# Tuning a nanobody against a DUF721 protein

The target is a DUF721 domain-containing protein from a Saprospiraceae bacterium.

Target sequence: MKKNNEQKLNEILAEFKNQKQLKSNLIKKDIMQAWENIFGDFIKSYTLELRYIDNTVIVKLNSSSLKKELMMNRQKILDQLRQRLPELKIHDIEIR

Starting nanobody: EVQLAESGGGLVEPGGSLRLSCAASGRTFSGLIMGWGRQAPGKQRELVATIDSDGNTNYVDSVKGRFTISRDNAKNTVYLQMNSLKPEDTAVYYCNALSLGPNLRLIPSWGQGTQVTVSS

Computed backbone of the complex, before any changes:
Amino acid sequence: MKKNNEQKLNEILAEFKNQKQLKSNLIKKDIMQAWENIFGDFIKSYTLELRYIDNTVIVKLNSSSLKKELMMNRQKILDQLRQRLPELKIHDIEIR
Amino acid sequence: EVQLAESGGGLVEPGGSLRLSCAASGRTFSGLIMGWGRQAPGKQRELVATIDSDGNTNYVDSVKGRFTISRDNAKNTVYLQMNSLKPEDTAVYYCNALSLGPNLRLIPSWGQGTQVTVSS
Repeated sequence: MKKNNEQKLNEILAEFKNQKQLKSNLIKKDIMQAWENIFGDFIKSYTLELRYIDNTVIVKLNSSSLKKELMMNRQKILDQLRQRLPELKIHDIEIR
Repeated sequence: EVQLAESGGGLVEPGGSLRLSCAASGRTFSGLIMGWGRQAPGKQRELVATIDSDGNTNYVDSVKGRFTISRDNAKNTVYLQMNSLKPEDTAVYYCNALSLGPNLRLIPSWGQGTQVTVSS
């Protein structure tokens, strides 16, 4: 049986969505690796969540003191992320 | 650099309690992020609890409600009160201190560890 145009379009859109999700996950992995390379492996133990949305890295930490210290160094962190991942064109970082 | 010495480990029955202590020396304790990690046989070391310089605490889900971390900045000491202990809490418990260096490197210091064994 031949697929109609609507079925073919739905399959193309589903494949496109799957490829975007895979790319998003690889980008998060690359950012997490850069994050660990900047601060050292122990930052992983204090990092609850890392997200990348609208060219903004969003990091949630489990320590208020670490949040404060990283906020004081926000520009240096942003510069280091941009230097390590120039292809992403990271615009901003939020430390929560 | 900070030096850390843990104490208070031992053998305890399920449902029992232990209080771990960690004495810190070598530099100003009050500015450090302190914590407890543990390493069970054949497993990777995991962070269990943290306490920052303002006294804010965080716990992994497996110990929430059972473990309480606290600090006494005057004595340069951090504590872990462990209640309702389970066999899966069996591990070497390590105190840690974490500081941010001028190059953004986190500089961890770990103690030598104290064994906690929960067994009937």

The site is mostly helical. One stretch runs from the target's Glu36 to Tyr46 and is rich in hydrophobic side chains. Another begins with the loop residues Asn62 and Ser63 and continues to Gln80.

Both chains are numbered sequentially, without an antibody numbering scheme. Every mutation is in the nanobody, and each mutant is built on and compared with the best design so far. All structures and binding changes are computed predictions, not measurements.

## Asp52Tyr

Problem: What does Asp52Tyr do in CDR2, the second binding loop?

Solution: The predicted effect is negative. Asp52 only grazes the target's Ser63, Ser64 and Ser65, and a bulky ring may not fit there. The mutant has no reliable pose, so this is an inference.

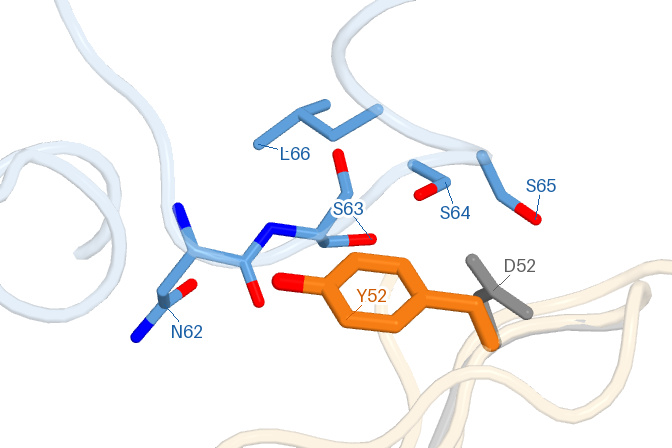
Asp52Tyr laid onto the earlier design's pose near Ser63, Ser64 and Ser65, with the old side chain gray, the new one orange and target residues blue. Dashes in these pictures mark polar contacts in a single prediction; the text goes by what most predictions agree on, which may be fewer bonds.

## Leu98Pro and Leu100Val

Problem: How do Leu98Pro and Leu100Val affect CDR3?

Solution: The modelled interaction gets much weaker, and the pose becomes uncertain. Leu98 lies against the target's Tyr46, and Leu100 against Phe39 and Glu69. Proline constrains the backbone and valine shortens the reach, so either could be responsible.

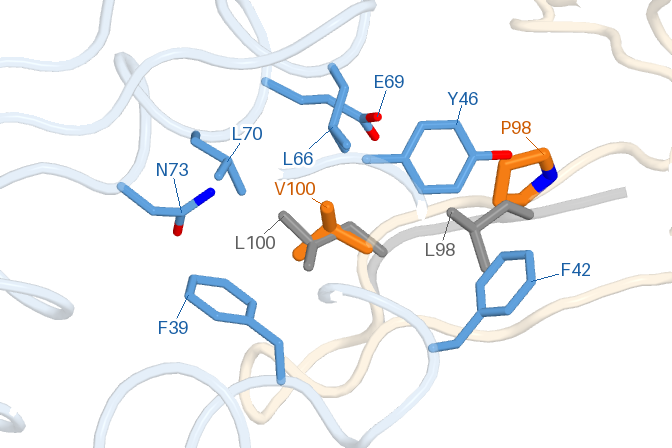
Leu98Pro and Leu100Val near the target's Phe39, Tyr46 and Glu69.

## Arg105Ser

Problem: What follows from Arg105Ser in CDR3?

Solution: The mutant is predicted to bind more weakly. Arg105 hydrogen-bonds to the backbone of the target's Asn37. Serine is probably too short to do so, though no dependable pose shows this.

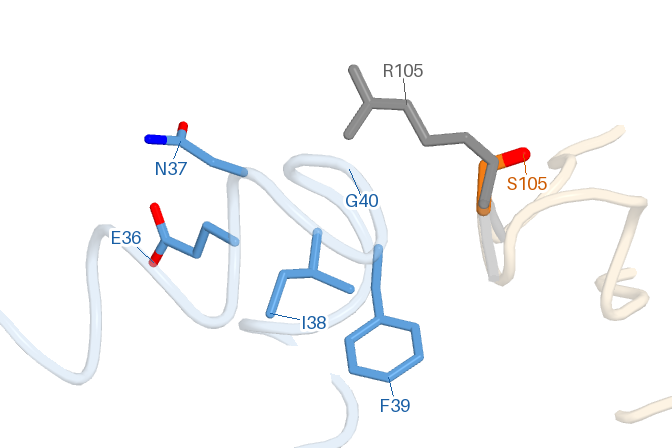
Arg105Ser beside the target's Asn37, Phe39 and Gly40.

## Leu106Arg

Problem: What about Leu106Arg, one position along?

Solution: It is predicted to destabilize the complex, leaving the pose unresolved. Leu106 shares a backbone hydrogen bond with the target's Phe39 and nestles against Phe39 and Ile43. A charge likely suits these greasy neighbors poorly.

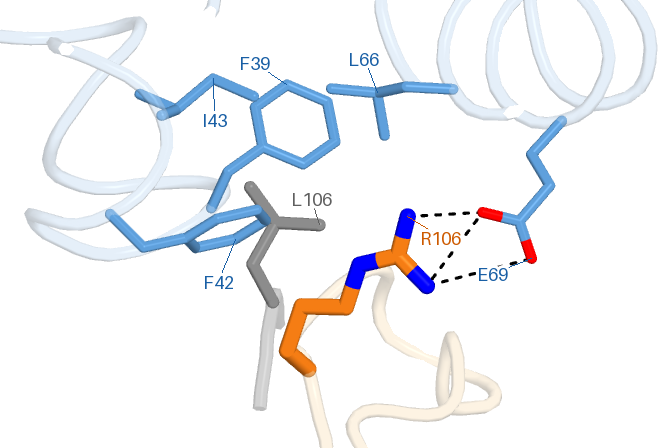
Leu106Arg near the target's Phe39 and Ile43.

## Thr50Val and Asp52Asn

Problem: What happens with Thr50Val and Asp52Asn in CDR2?

Solution: The predicted effect is negative, with no clear pose. Thr50 rests on the target's Tyr46, while Asp52 borders the serines. Both swaps preserve shape, so the lost hydroxyl or the lost charge may matter.

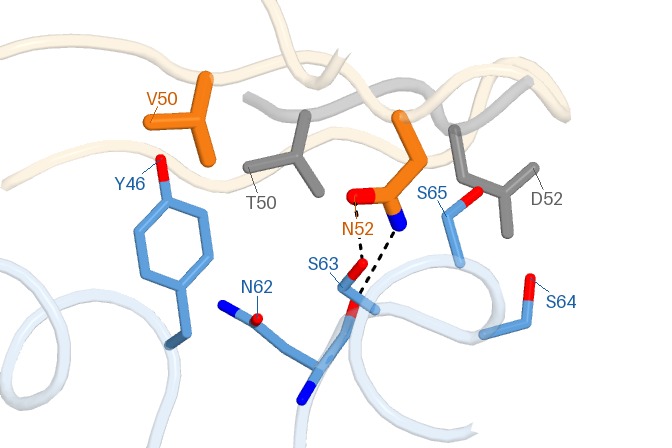
Thr50Val and Asp52Asn near the target's Tyr46, Ser63, Ser64 and Ser65.

## Leu106Ser

Problem: How does Leu106Ser fare?

Solution: The modelled interaction gets weaker, and its geometry is uncertain. Serine could still make the backbone bond, but has little surface to offer the target's Phe39 and Ile43. Like arginine, it probably lacks leucine's hydrophobic fit.

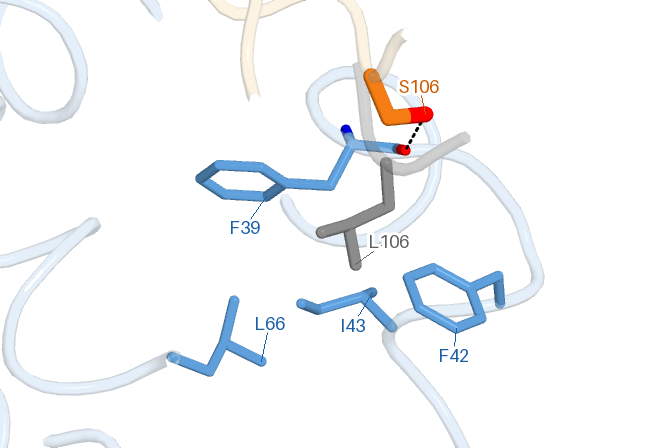
Leu106Ser near the target's Phe39 and Ile43.

## Leu104Ile and Leu106Phe

Problem: What do Leu104Ile and Leu106Phe do together?

Solution: The pair is predicted to bind more weakly, without a trustworthy pose. Leu104 sits among the target's Ile38, Phe39, Asn73, Lys76 and Ile77, and Leu106 also meets Phe39. Both replacements are hydrophobic, suggesting that shape matters at one or both positions.

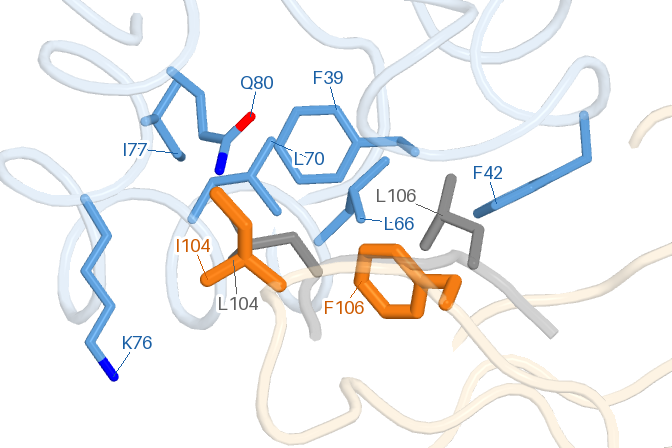
Leu104Ile and Leu106Phe near the target's Phe39, Lys76 and Ile77.

## Pro108Leu

Problem: What does Pro108Leu do late in CDR3?

Solution: It is predicted to stabilize the complex and is carried forward. Both proline and leucine touch the target's Phe42, so the contacts alone do not explain the gain. Removing proline may let the backbone settle more comfortably.

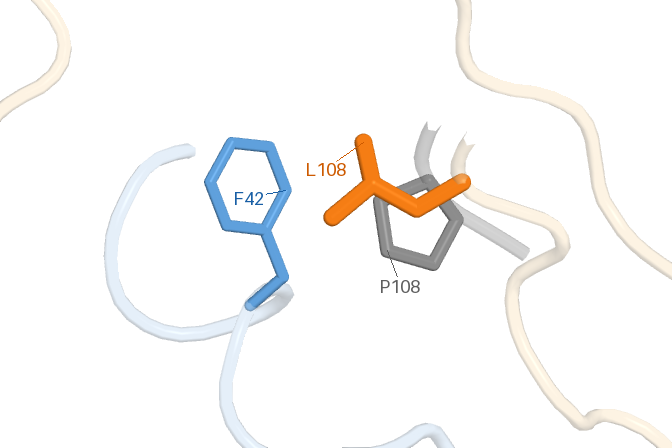
Pro108Leu beside the target's Phe42.

## Thr28Asp and Leu108Ser

Problem: What comes of Thr28Asp in CDR1 with Leu108Ser in CDR3?

Solution: The predicted effect is positive, and both are kept. Position 28 has no lasting target contact before or after. Ser108 still meets the target's Phe42, while the nanobody's Leu100 loses contact with Leu70. None of this explains the gain, and neither mutation can be credited alone.

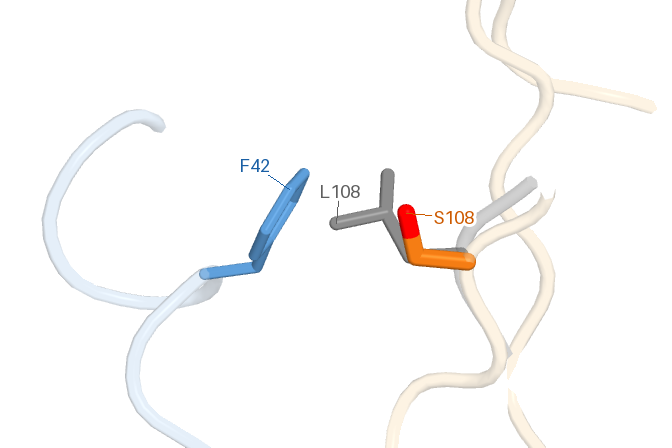
Leu108Ser beside the target's Phe42.

## Leu104Gln

Problem: What is the effect of Leu104Gln in CDR3?

Solution: The mutant is predicted to bind far more weakly and cannot be placed with confidence. Glutamine would bring a polar amide to the target's Ile38, Phe39 and Ile77, probably a poor substitute for leucine's nonpolar tip.

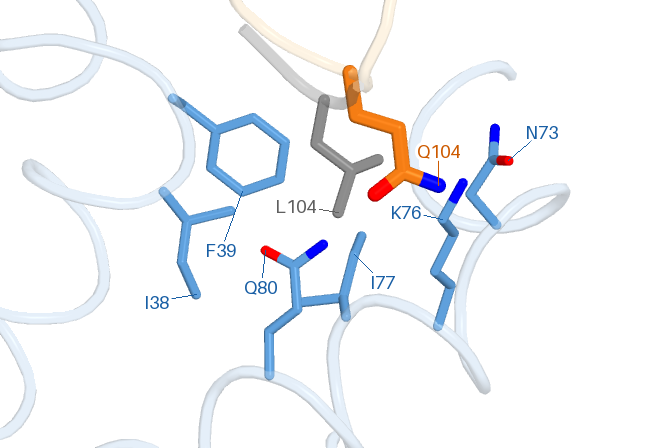
Leu104Gln among the target's Ile38, Phe39, Asn73, Lys76 and Ile77.

## Asn56Gln

Problem: What does Asn56Gln change in CDR2?

Solution: The modelled interaction gets stronger, and the mutation stays. Asn56 hydrogen-bonds to the target's Ser64. Gln56 bonds to the backbones of Asn62 and Ser64 and leans on Ser63, plausibly thanks to its extra length. The nanobody's Ser53 also gains a backbone hydrogen bond to Ser65.

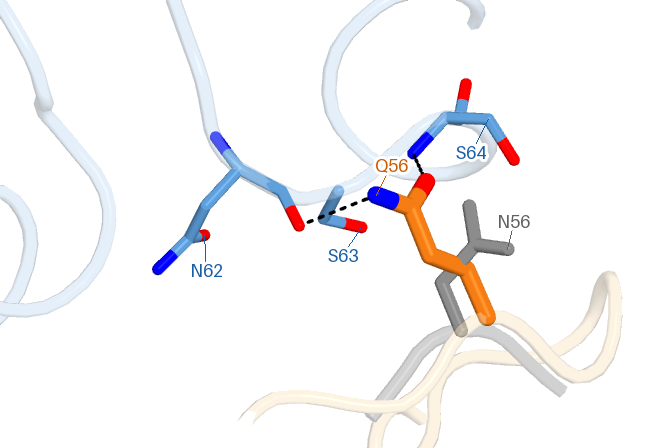
Asn56Gln beside the target's Asn62, Ser63 and Ser64.

## Asn103Asp

Problem: How does Asn103Asp affect CDR3?

Solution: The predicted effect is neutral, so it is not kept. Asn103 brushes the target's Ile38 and Lys76, whereas aspartate holds no steady contact. The nanobody's Pro102 gains a backbone hydrogen bond to Lys76 and its Arg105 loses contact with Gly40, changes that may offset each other.

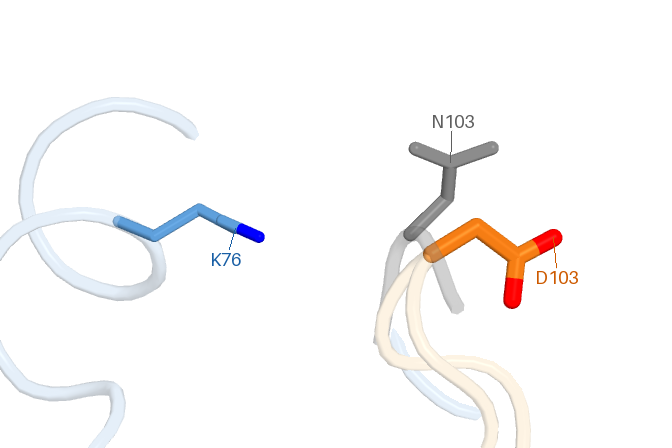
Asn103Asp near the target's Lys76.

## Asn103Glu

Problem: And Asn103Glu at the same position?

Solution: The modelled interaction is essentially unchanged, and Asn103 remains. Glutamate only skims the target's Ile38 and forms no salt bridge with Lys76. This position seems peripheral.

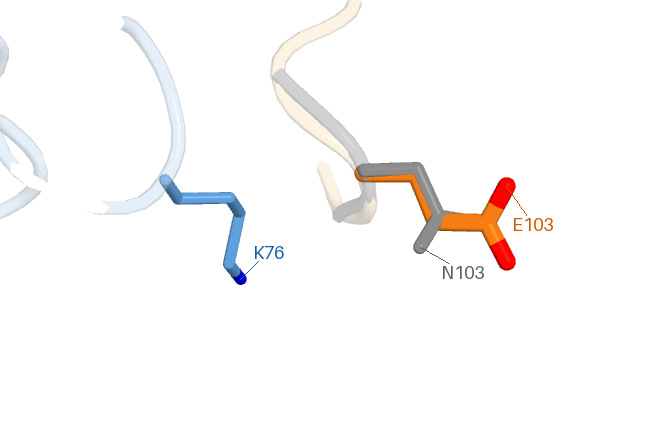
Asn103Glu near the target's Lys76.

## Asp54Tyr

Problem: What does Asp54Tyr do in CDR2?

Solution: The mutant is predicted to bind about as tightly and is set aside. Asp54 hydrogen-bonds to the target's Ser64 and Ser65 backbone and forms a salt bridge with Lys68. Tyrosine simply lies against the serines. The nanobody's Gln56 adds a bond to Ser64, perhaps compensating, while Arg105 loses contact with Gly40 and Ser108 with Phe42.

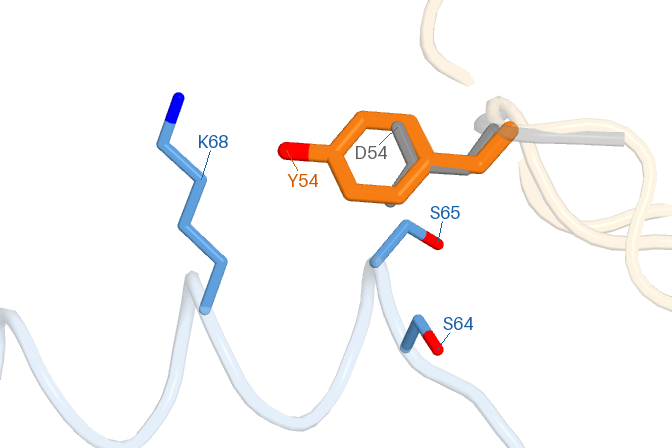
Asp54Tyr near the target's Ser64, Ser65 and Lys68.

## Asp54Ser

Problem: How does Asp54Ser compare?

Solution: The predicted effect is neutral, and Asp54 stays. Serine hardly reaches the target's Ser64 and Ser65, and the nanobody's Gln56 again adds a bond to Ser64. The Lys68 salt bridge looks dispensable.

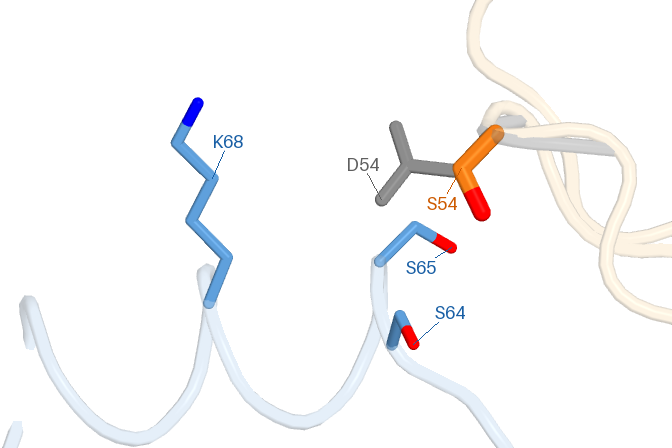
Asp54Ser near the target's Ser64, Ser65 and Lys68.

## Leu104Ser and Arg105His

Problem: What follows from Leu104Ser with Arg105His?

Solution: They are predicted to destabilize the complex severely, and no reliable pose emerges. Serine would leave Leu104's pocket largely empty, and histidine may not match Arg105, which now lies along the target's Phe39 and Gly40. Their shares cannot be separated.

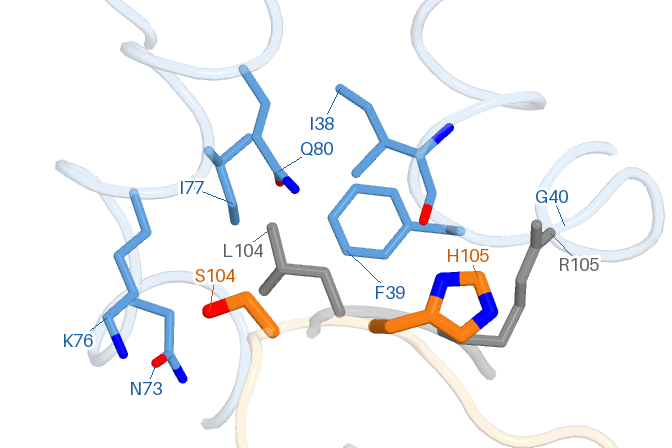
Leu104Ser and Arg105His near the target's Ile38, Phe39, Gly40 and Ile77.

## Leu100Asn and Leu106Ile

Problem: How does CDR3 respond to Leu100Asn and Leu106Ile?

Solution: The modelled interaction gets much weaker, with the pose in doubt. Both leucines press on the target's Phe39, and Leu106 now touches Phe42 as well as Ile43. Asparagine's polarity, isoleucine's different branching, or both could spoil the fit.

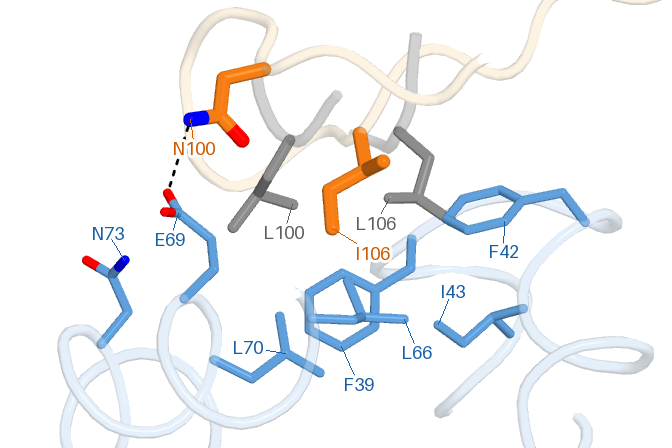
Leu100Asn and Leu106Ile near the target's Phe39, Phe42, Ile43 and Glu69.

## Asp52Thr

Problem: What happens with Asp52Thr in CDR2?

Solution: The predicted effect is strongly negative. In the best design so far, Asp52 hydrogen-bonds to the target's Ser63, Ser64 and Ser65, including the backbones of the latter two. Threonine bonds only to Ser63 and touches Tyr46.

The nanobody's Ser53 loses its backbone bond to Ser65, Asp54 its salt bridge, and Gln56 its bond to Asn62. New contacts from its Leu32 to Leu66 and Glu69, and a bond from Thr50 to Tyr46, apparently cannot compensate. The carboxylate seems to organize the loop, which fits the tyrosine and asparagine results too.

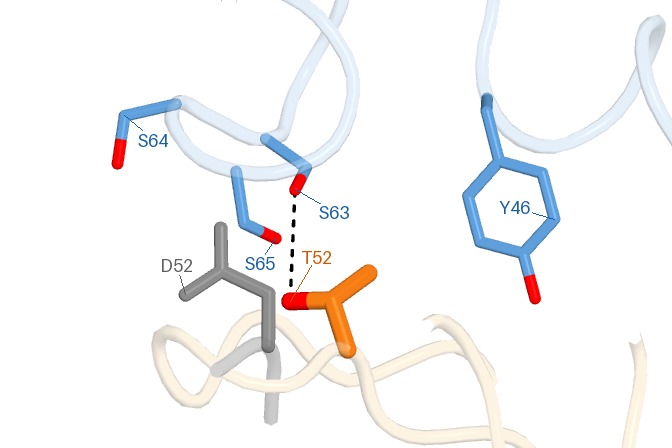
Asp52Thr near the target's Tyr46, Ser63, Ser64 and Ser65.

## The resulting design

The overall best design carries Thr28Asp, Asn56Gln and Pro108Ser, the last reached by way of leucine. It is predicted to bind much more tightly than the start, with a confidently modelled interface.

Final nanobody: EVQLAESGGGLVEPGGSLRLSCAASGRDFSGLIMGWGRQAPGKQRELVATIDSDGQTNYVDSVKGRFTISRDNAKNTVYLQMNSLKPEDTAVYYCNALSLGPNLRLISSWGQGTQVTVSS

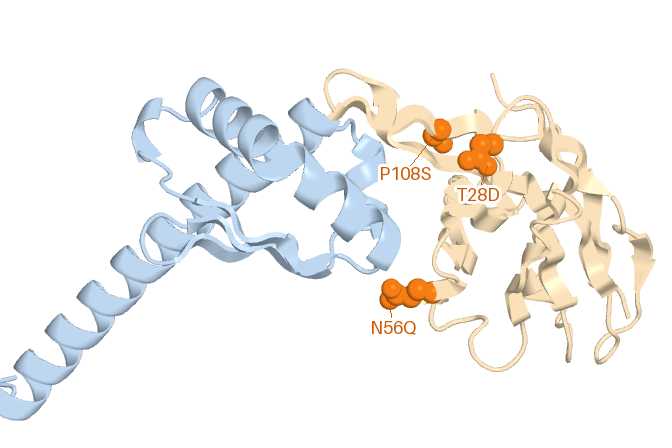
The final complex, with the target pale blue, the nanobody pale orange and side chains that differ from the start as orange spheres.

## What this target wants

The predictions favor hydrophobic cover for the target's Ile38, Phe39, Phe42, Ile43, Tyr46 and Ile77. CDR3 supplies much of it through Leu98, Leu100, Leu104 and Leu106, although the first two were only changed in pairs. Arg105 is favored over serine, and position 108 accepts leucine or serine.

At the target's Asn62 to Ser65, the predictions favor hydrogen-bonding partners: aspartate at nanobody position 52 and glutamine at 56. Positions 54 and 103 tolerate the substitutions tried, and an acid facing Lys68 or Lys76 brings no clear predicted benefit.

The changes to avoid, by these predictions, are replacing Asp52, putting polar or charged side chains at 104 or 106, and assuming that another hydrophobic shape will stand in for the CDR3 leucines.